The binder covered a patch on a Moraxellaceae transcriptional regulator where helices met a stretch of loop, a surface mixing arginine and lysine with nonpolar side chains. All structures and binding outcomes here were computed, and none was measured in the laboratory.

Target sequence: MQPIRVTYNQACELLSIKRDALRQLVQKDPAFPKPYKQGSTRQAPVYFDYADLVAWHNNQKATNSEMEA

Starting minibinder, 88 residues: SGKMIKLKNIKKAVKAEHDELAKKYSGKDREILDDAFDNFIGTSETRAYVNIQNGESPAKSVDDVEFDESTAEAGIKQLEDAEAKILS

In silico complex, binder last:
């Protein structure tokens, strides 16, 4: 069973990165999946889409291979 | 109720609680506490970022986004809940 959406910590686990690295990806990398709120208030919980994280990872593998070739 | 404070100060308050609790634990117990803290910080910064992107905050930095002060209380409660798991 795979999740549909994940929290901040779950995203770090899935990508095997530190929390600071995820923070940089979210705020600085325009290709990184945009997190979203579940609700309309400033306080609403935020999530990442699981499939988007997988797709981003797969793109990173392809991009890194092309740049190193 | 209704007092708005910057995320910077929320993080400071929750970090102070984390640092005090963390002194008591090591190994896997400490990891439970650290994970709760890191999740709160990362989630809060991500929420602040989304608020800026959505035009829901005029701040230019996530640390300057304002939330209800009860957000700090919620962070502290999450750390206390993590400690309760360690002690259960």
């Amino acid at each position: 069973m795979q999740p549909i959406r994940v929290t901040y910590n779950q995203a770090c686990e899935l990508l095997s990165i530190k929390r600071d690295a995820l923070r940089q990806l979210v705020q600085k990398d325009p290709a990184f999946p945009k997190p979203y709120k579940q609700g309309s208030t400033r306080q609403a919980p935020v999530y990442f889409d699981y499939a988007d994280l997988v797709a981003w990872h797969n793109n990173q593998k392809a991009t890194n291979s092309e740049m190193e070739a | 109720s209704g007092k708005m404070i910057k995320l910077k100060n929320i993080k400071k308050a929750v970090k102070a609680e984390h640092d005090e609790l963390a002194k008591k634990y090591s190994g896997k117990d400490r990891e439970i506490l650290d994970d709760a803290f890191d999740n709160f910080i990362g989630t809060s910064e991500t929420r602040a970022y989304v608020n800026i992107q959505n035009g829901e905050s005029p701040a230019k930095s996530v640390d300057d986004v304002e939330f209800d002060e009860s957000t700090a209380e919620a962070g502290i409660k999450q750390l206390e809940d993590a400690e309760a798991k360690i002690l259960s």

The binder's second helix made most of the contacts. Its D35 and E45 formed salt bridges with target R19 and R23, while its T46, R47, V50 and N51 met the target's loop residues. Each variant was built on the incumbent, the best design so far, and compared with it.

T71D changed a third-helix threonine that hydrogen-bonded to target Q43. Predicted affinity held steady, and the starting design stayed. Aspartate preserved the bond, suggesting that either polar side chain could serve.

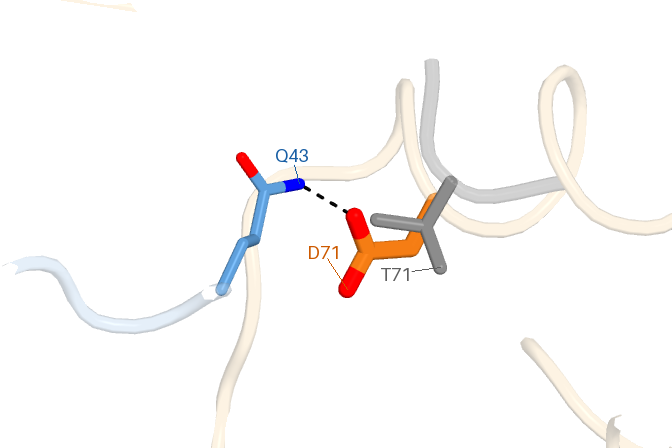
T71D beside target Q43, with the old side chain gray, the new one orange and the target residue blue. Throughout, dashed lines are the polar contacts of just the one model drawn; the text counts only contacts that most of the models share.

E66W replaced a glutamate in the binder's second strand that only grazed target R42. The variant performed about equally in silico and was set aside. Tryptophan also just brushed that arginine, so its bulk apparently went unused.

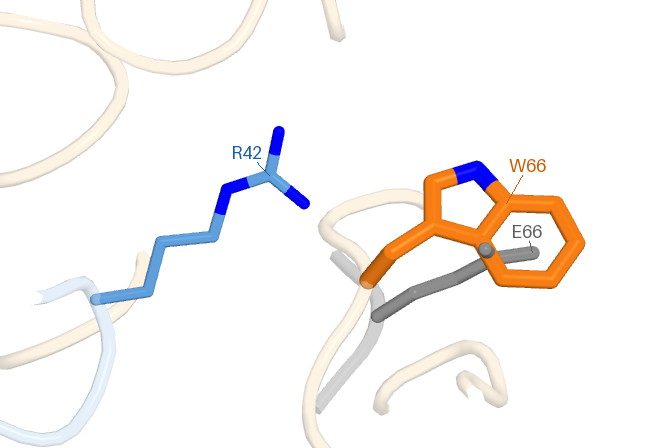
E66W near target R42.

E45D shortened the second-helix acid paired with target R23. The modelled interface improved, making this the incumbent. Aspartate kept the salt bridge and also lay against the arginine, perhaps because a shorter side chain allowed a snugger pairing.

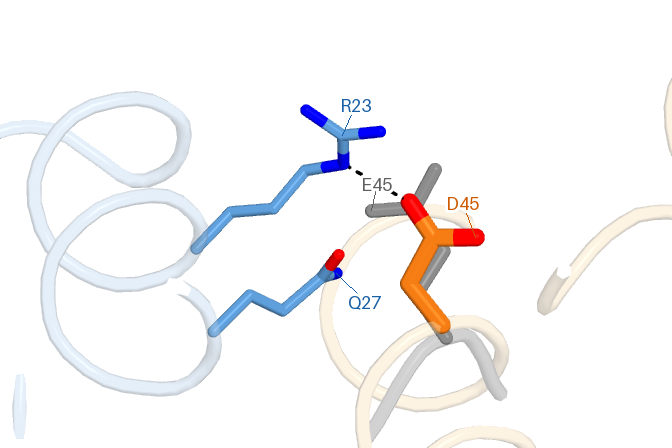
E45D with target R23 and Q27.

T43E, on the same helix, replaced a threonine that scarcely reached target Y8 and V46. Predicted affinity rose, and the mutation was kept alongside E45D. Glutamate rested against both residues, probably thanks to its length: a charged side chain also has carbon atoms to pack with.

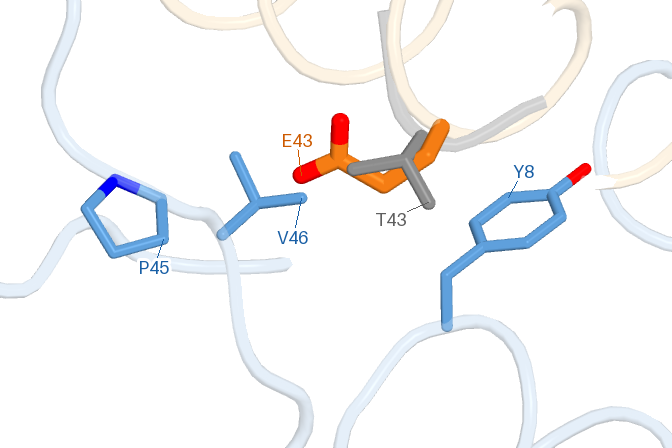
T43E with target Y8, P45 and V46.

M4I+E43Q+V50H altered that glutamate, a first-strand methionine skimming target R42, and a second-helix valine lying against target P35, K37 and V46. The variant underperformed badly in silico and was dropped. No reliable bound arrangement emerged, leaving no contacts to explain the loss or single out a mutation.

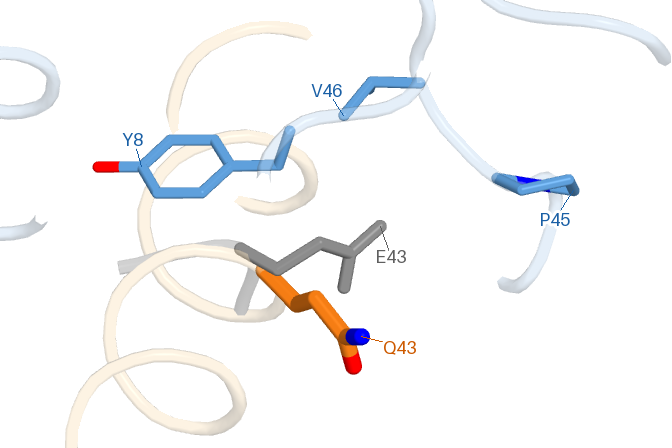
E43Q, overlaid on the earlier design's pose, with target Y8, P45 and V46.

D35E+Q53P+S57A changed the aspartate bridging to target R19, a second-helix glutamine grazing target K34, and a loop serine with no consistent partner. Predicted affinity fell, so the incumbent stood. The longer acid hardly met R19, neither other new residue held a contact, and binder E56 lost its salt bridge to target K37. Lost charge pairs or proline's strain on a helix could have been responsible.

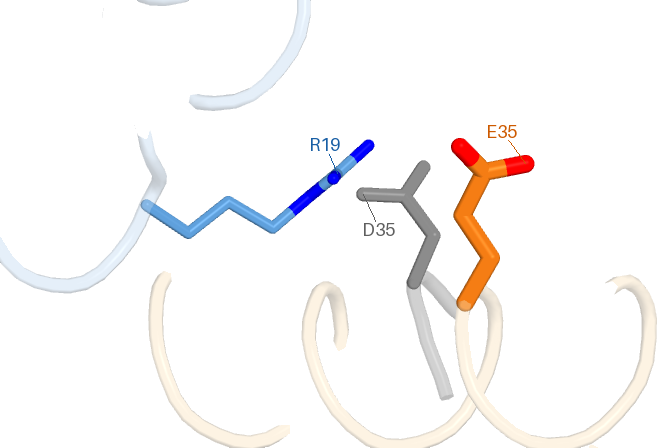
D35E beside target R19.

D38A+N39S+R47A trimmed three second-helix side chains. Binder D38 and N39 had leaned on target R19, while binder R47 had touched target Q43 and V46 and bonded to the former's backbone. The modelled interface improved greatly, and all three mutations were carried forward. Binder A38 still touched target R19, S39 hydrogen-bonded to target N9 and R19, and A47 met target K37. Target R42 also left binder N51, forming a salt bridge with binder E43 and a hydrogen bond with binder S44. Removing a bulky positive residue may have made room for the target's arginine, though no mutation was tested alone.

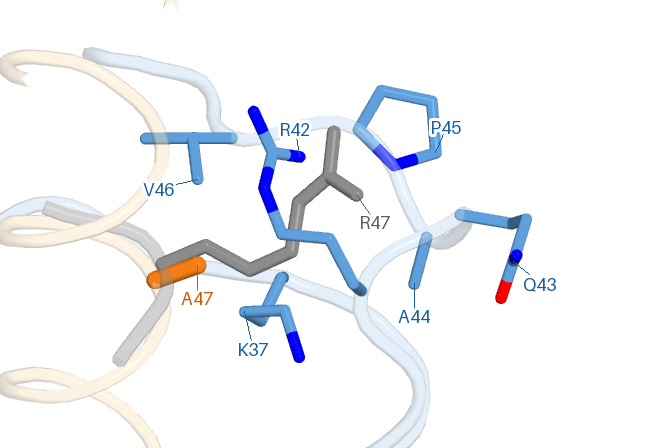
R47A with target K37, R42, Q43 and V46.

D45I put a hydrophobic residue in place of the aspartate paired with target R23. It underperformed in silico and was discarded. Isoleucine still touched the arginine but could not form a salt bridge, suggesting that packing was no substitute for charge here.

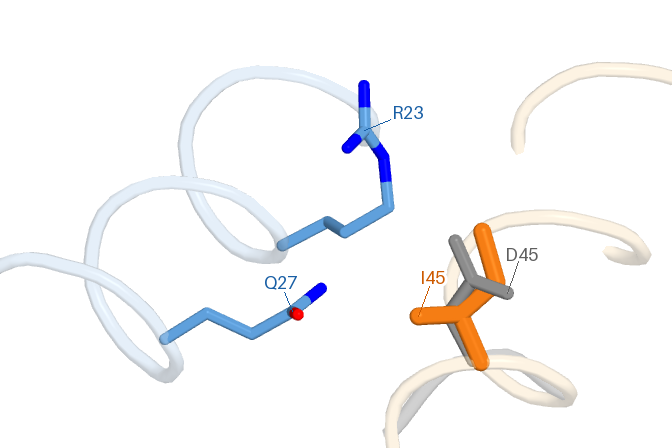
D45I with target R23 and Q27.

E43A cut back the glutamate that now lay against target Y8 and V46 and paired with target R42. Predicted affinity fell sharply, and glutamate stayed. Alanine reached only Y8, and binder S44 lost hold of R42 too. The glutamate probably positioned the arginine for its neighbour.

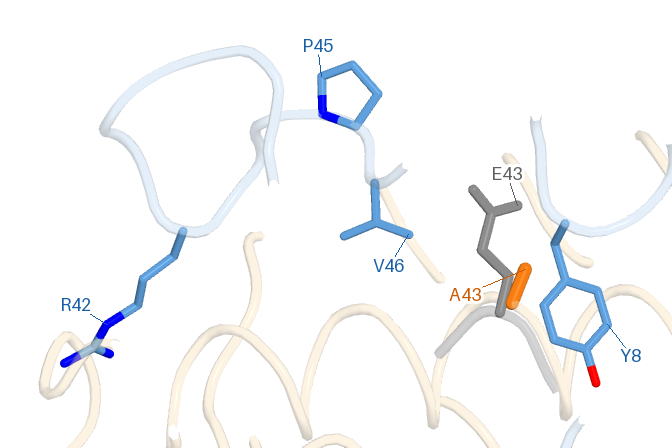
E43A with target Y8, R42 and V46.

G42A added a methyl group to a second-helix glycine in faint contact with target Y8 and R23. The modelled interface deteriorated, so glycine was retained. Alanine pressed against target Y8 and R19, but binder A38, S39 and E43 each gave up an interaction. Even a methyl may have wedged the helix out of place.

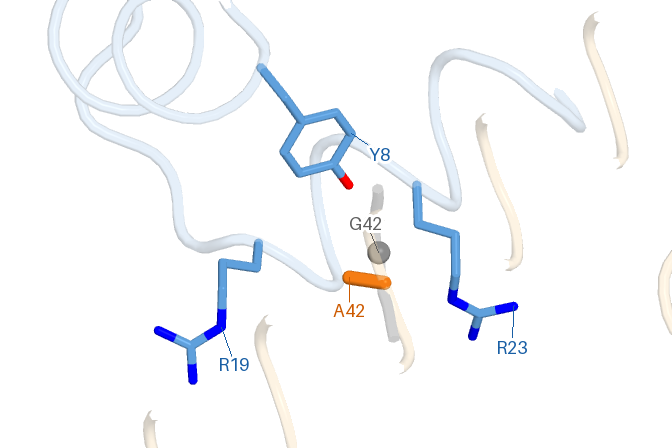
G42A with target Y8, R19 and R23.

E43H again replaced the glutamate touching target Y8, R42 and V46. This variant underperformed the incumbent in silico and was not kept. Histidine lay against R42 and V46 and bonded to the valine's backbone, but lacked the salt bridge and the tyrosine contact. Its remaining interactions may explain why it cost less than alanine.

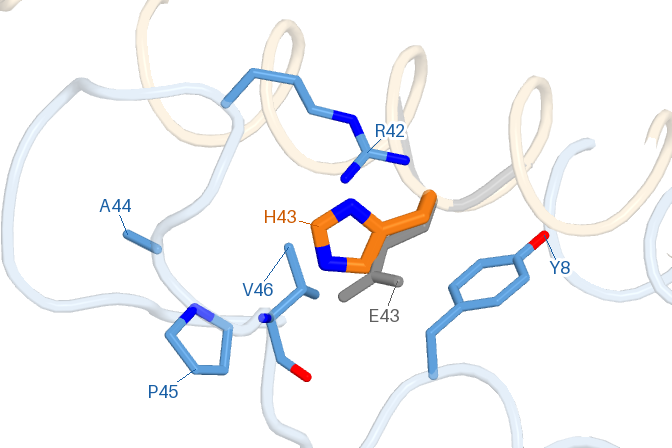
E43H with target Y8, R42 and V46.

S70N exchanged a third-helix serine at the fringe of target Q43. Predicted affinity was essentially unchanged, and the incumbent remained. Asparagine found no lasting partner, as might be expected at the interface's edge.

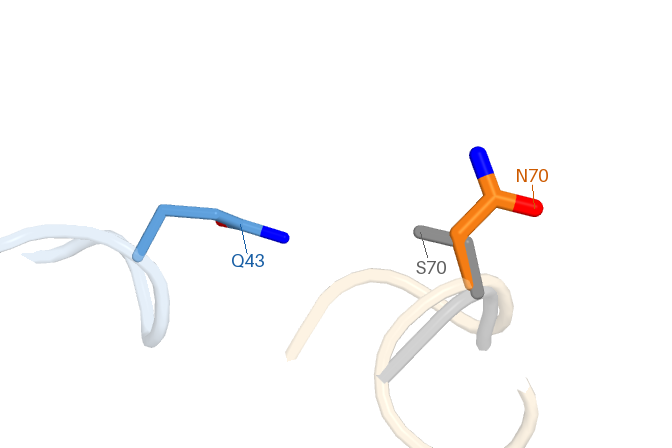
S70N near target Q43.

S44A removed the hydroxyl from the second-helix serine bonded to target R42. The modelled interface deteriorated severely, and serine stayed. Alanine made no stable contact, and the arginine abandoned binder E43 for binder N51; binder D35 also lost its salt bridge. One small hydroxyl thus seemed to support a much wider arrangement.

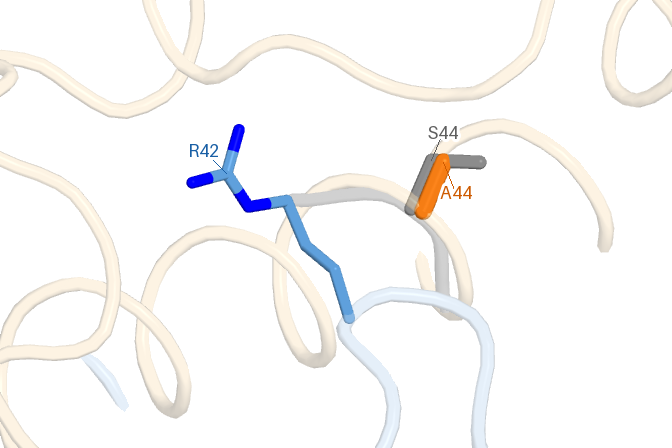
S44A beside target R42.

A38D+G42S+A47K enlarged three small second-helix residues: the alanines against target R19 and K37, and the glycine grazing target Y8 and R23. A steep fall in predicted affinity ruled the variant out. It could not be placed reliably on the target, so crowding, or repulsion between lysines, remained conjecture.

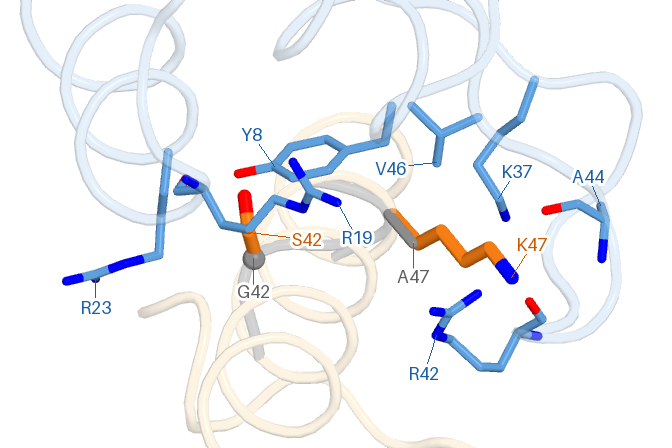
G42S and A47K, overlaid on the earlier design's pose, with target Y8, R19, R23, K37 and R42.

S44F+V62H+S70T changed the serine bonded to target R42, a loop valine brushing target Q27, and the serine just reaching target Q43. In silico it underperformed by a wide margin and was dropped. Histidine still only brushed Q27, and the other new residues held no contact. Target R42 again moved from binder E43 to N51. The resemblance to S44A pointed to the missing hydroxyl, although the other mutations may have contributed.

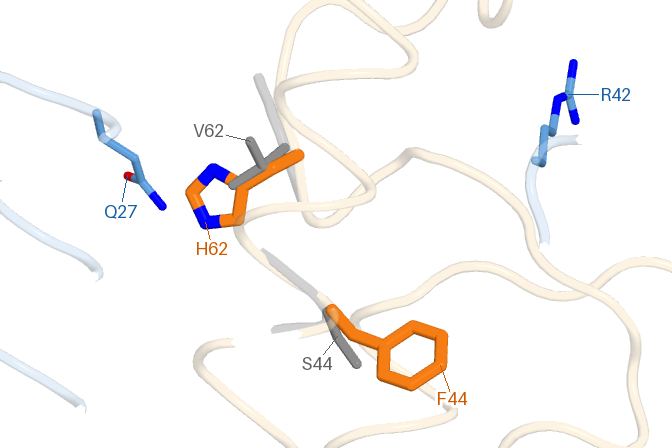
S44F and V62H with target Q27 and R42.

D35K reversed the charge of the aspartate paired with target R19. Predicted affinity fell a long way, leaving the incumbent in place. Lysine lay against the arginine, probably turning an attraction into a repulsion.

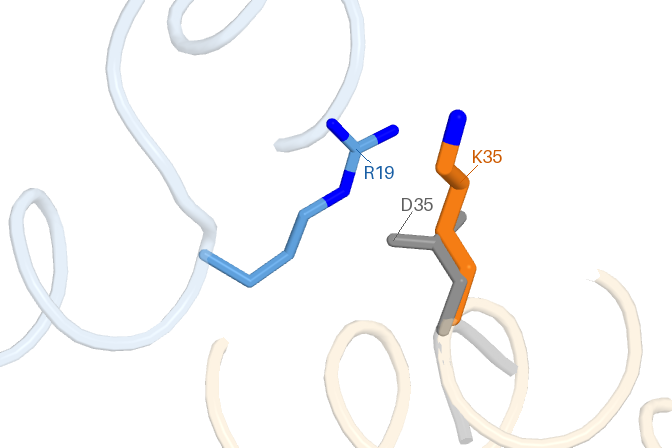
D35K beside target R19.

Y49T removed the second-helix aromatic ring resting on target V26 and Q27. The modelled interface deteriorated greatly, and tyrosine was kept. Threonine made no steady contact, and binder D35 and E43 both lost their salt bridges. The ring may therefore have helped seat the whole helix.

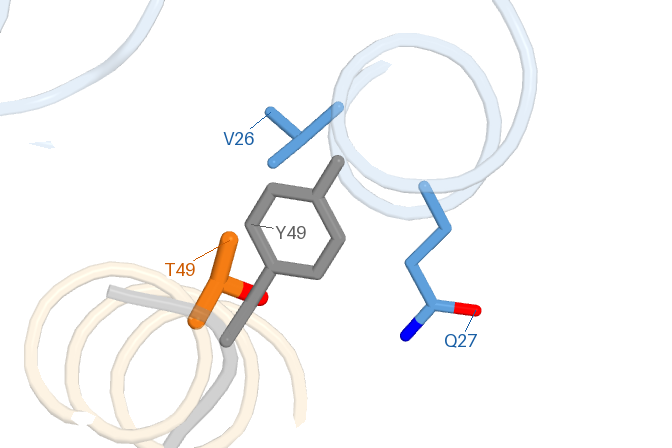
Y49T with target V26 and Q27.

The best design overall carried D38A+N39S+T43E+E45D+R47A. It far outperformed the start in silico, and its interface was predicted with confidence.

Final sequence: SGKMIKLKNIKKAVKAEHDELAKKYSGKDREILDDAFASFIGESDTAAYVNIQNGESPAKSVDDVEFDESTAEAGIKQLEDAEAKILS

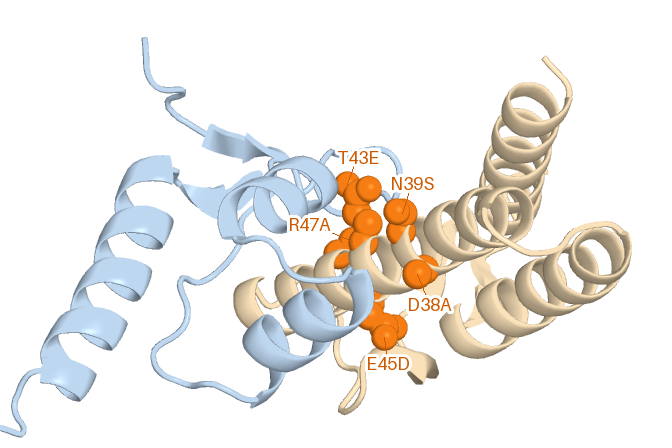
The final complex, with the target pale blue, the binder pale orange and side chains that differ from the start as orange spheres.

Against this target, the predictions favored a helix offering an acid to each of three arginines: binder D35 to target R19, E43 to target R42, and D45 to target R23. Length mattered as well as charge, with glutamate preferred at binder position 43 and aspartate at 45. The binder's S44 hydroxyl helped hold target R42, its Y49 ring covered target V26 and Q27, and its T46 and V50 supplied packing around target P35. Small residues were favored in between: glycine at binder position 42 and, as a group, A38, S39 and A47. The changes to avoid were a positive charge facing target R19, loss of the acids, the serine hydroxyl or the ring, and added bulk at the glycine. Single mutations at binder positions 66, 70 and 71 made little predicted difference.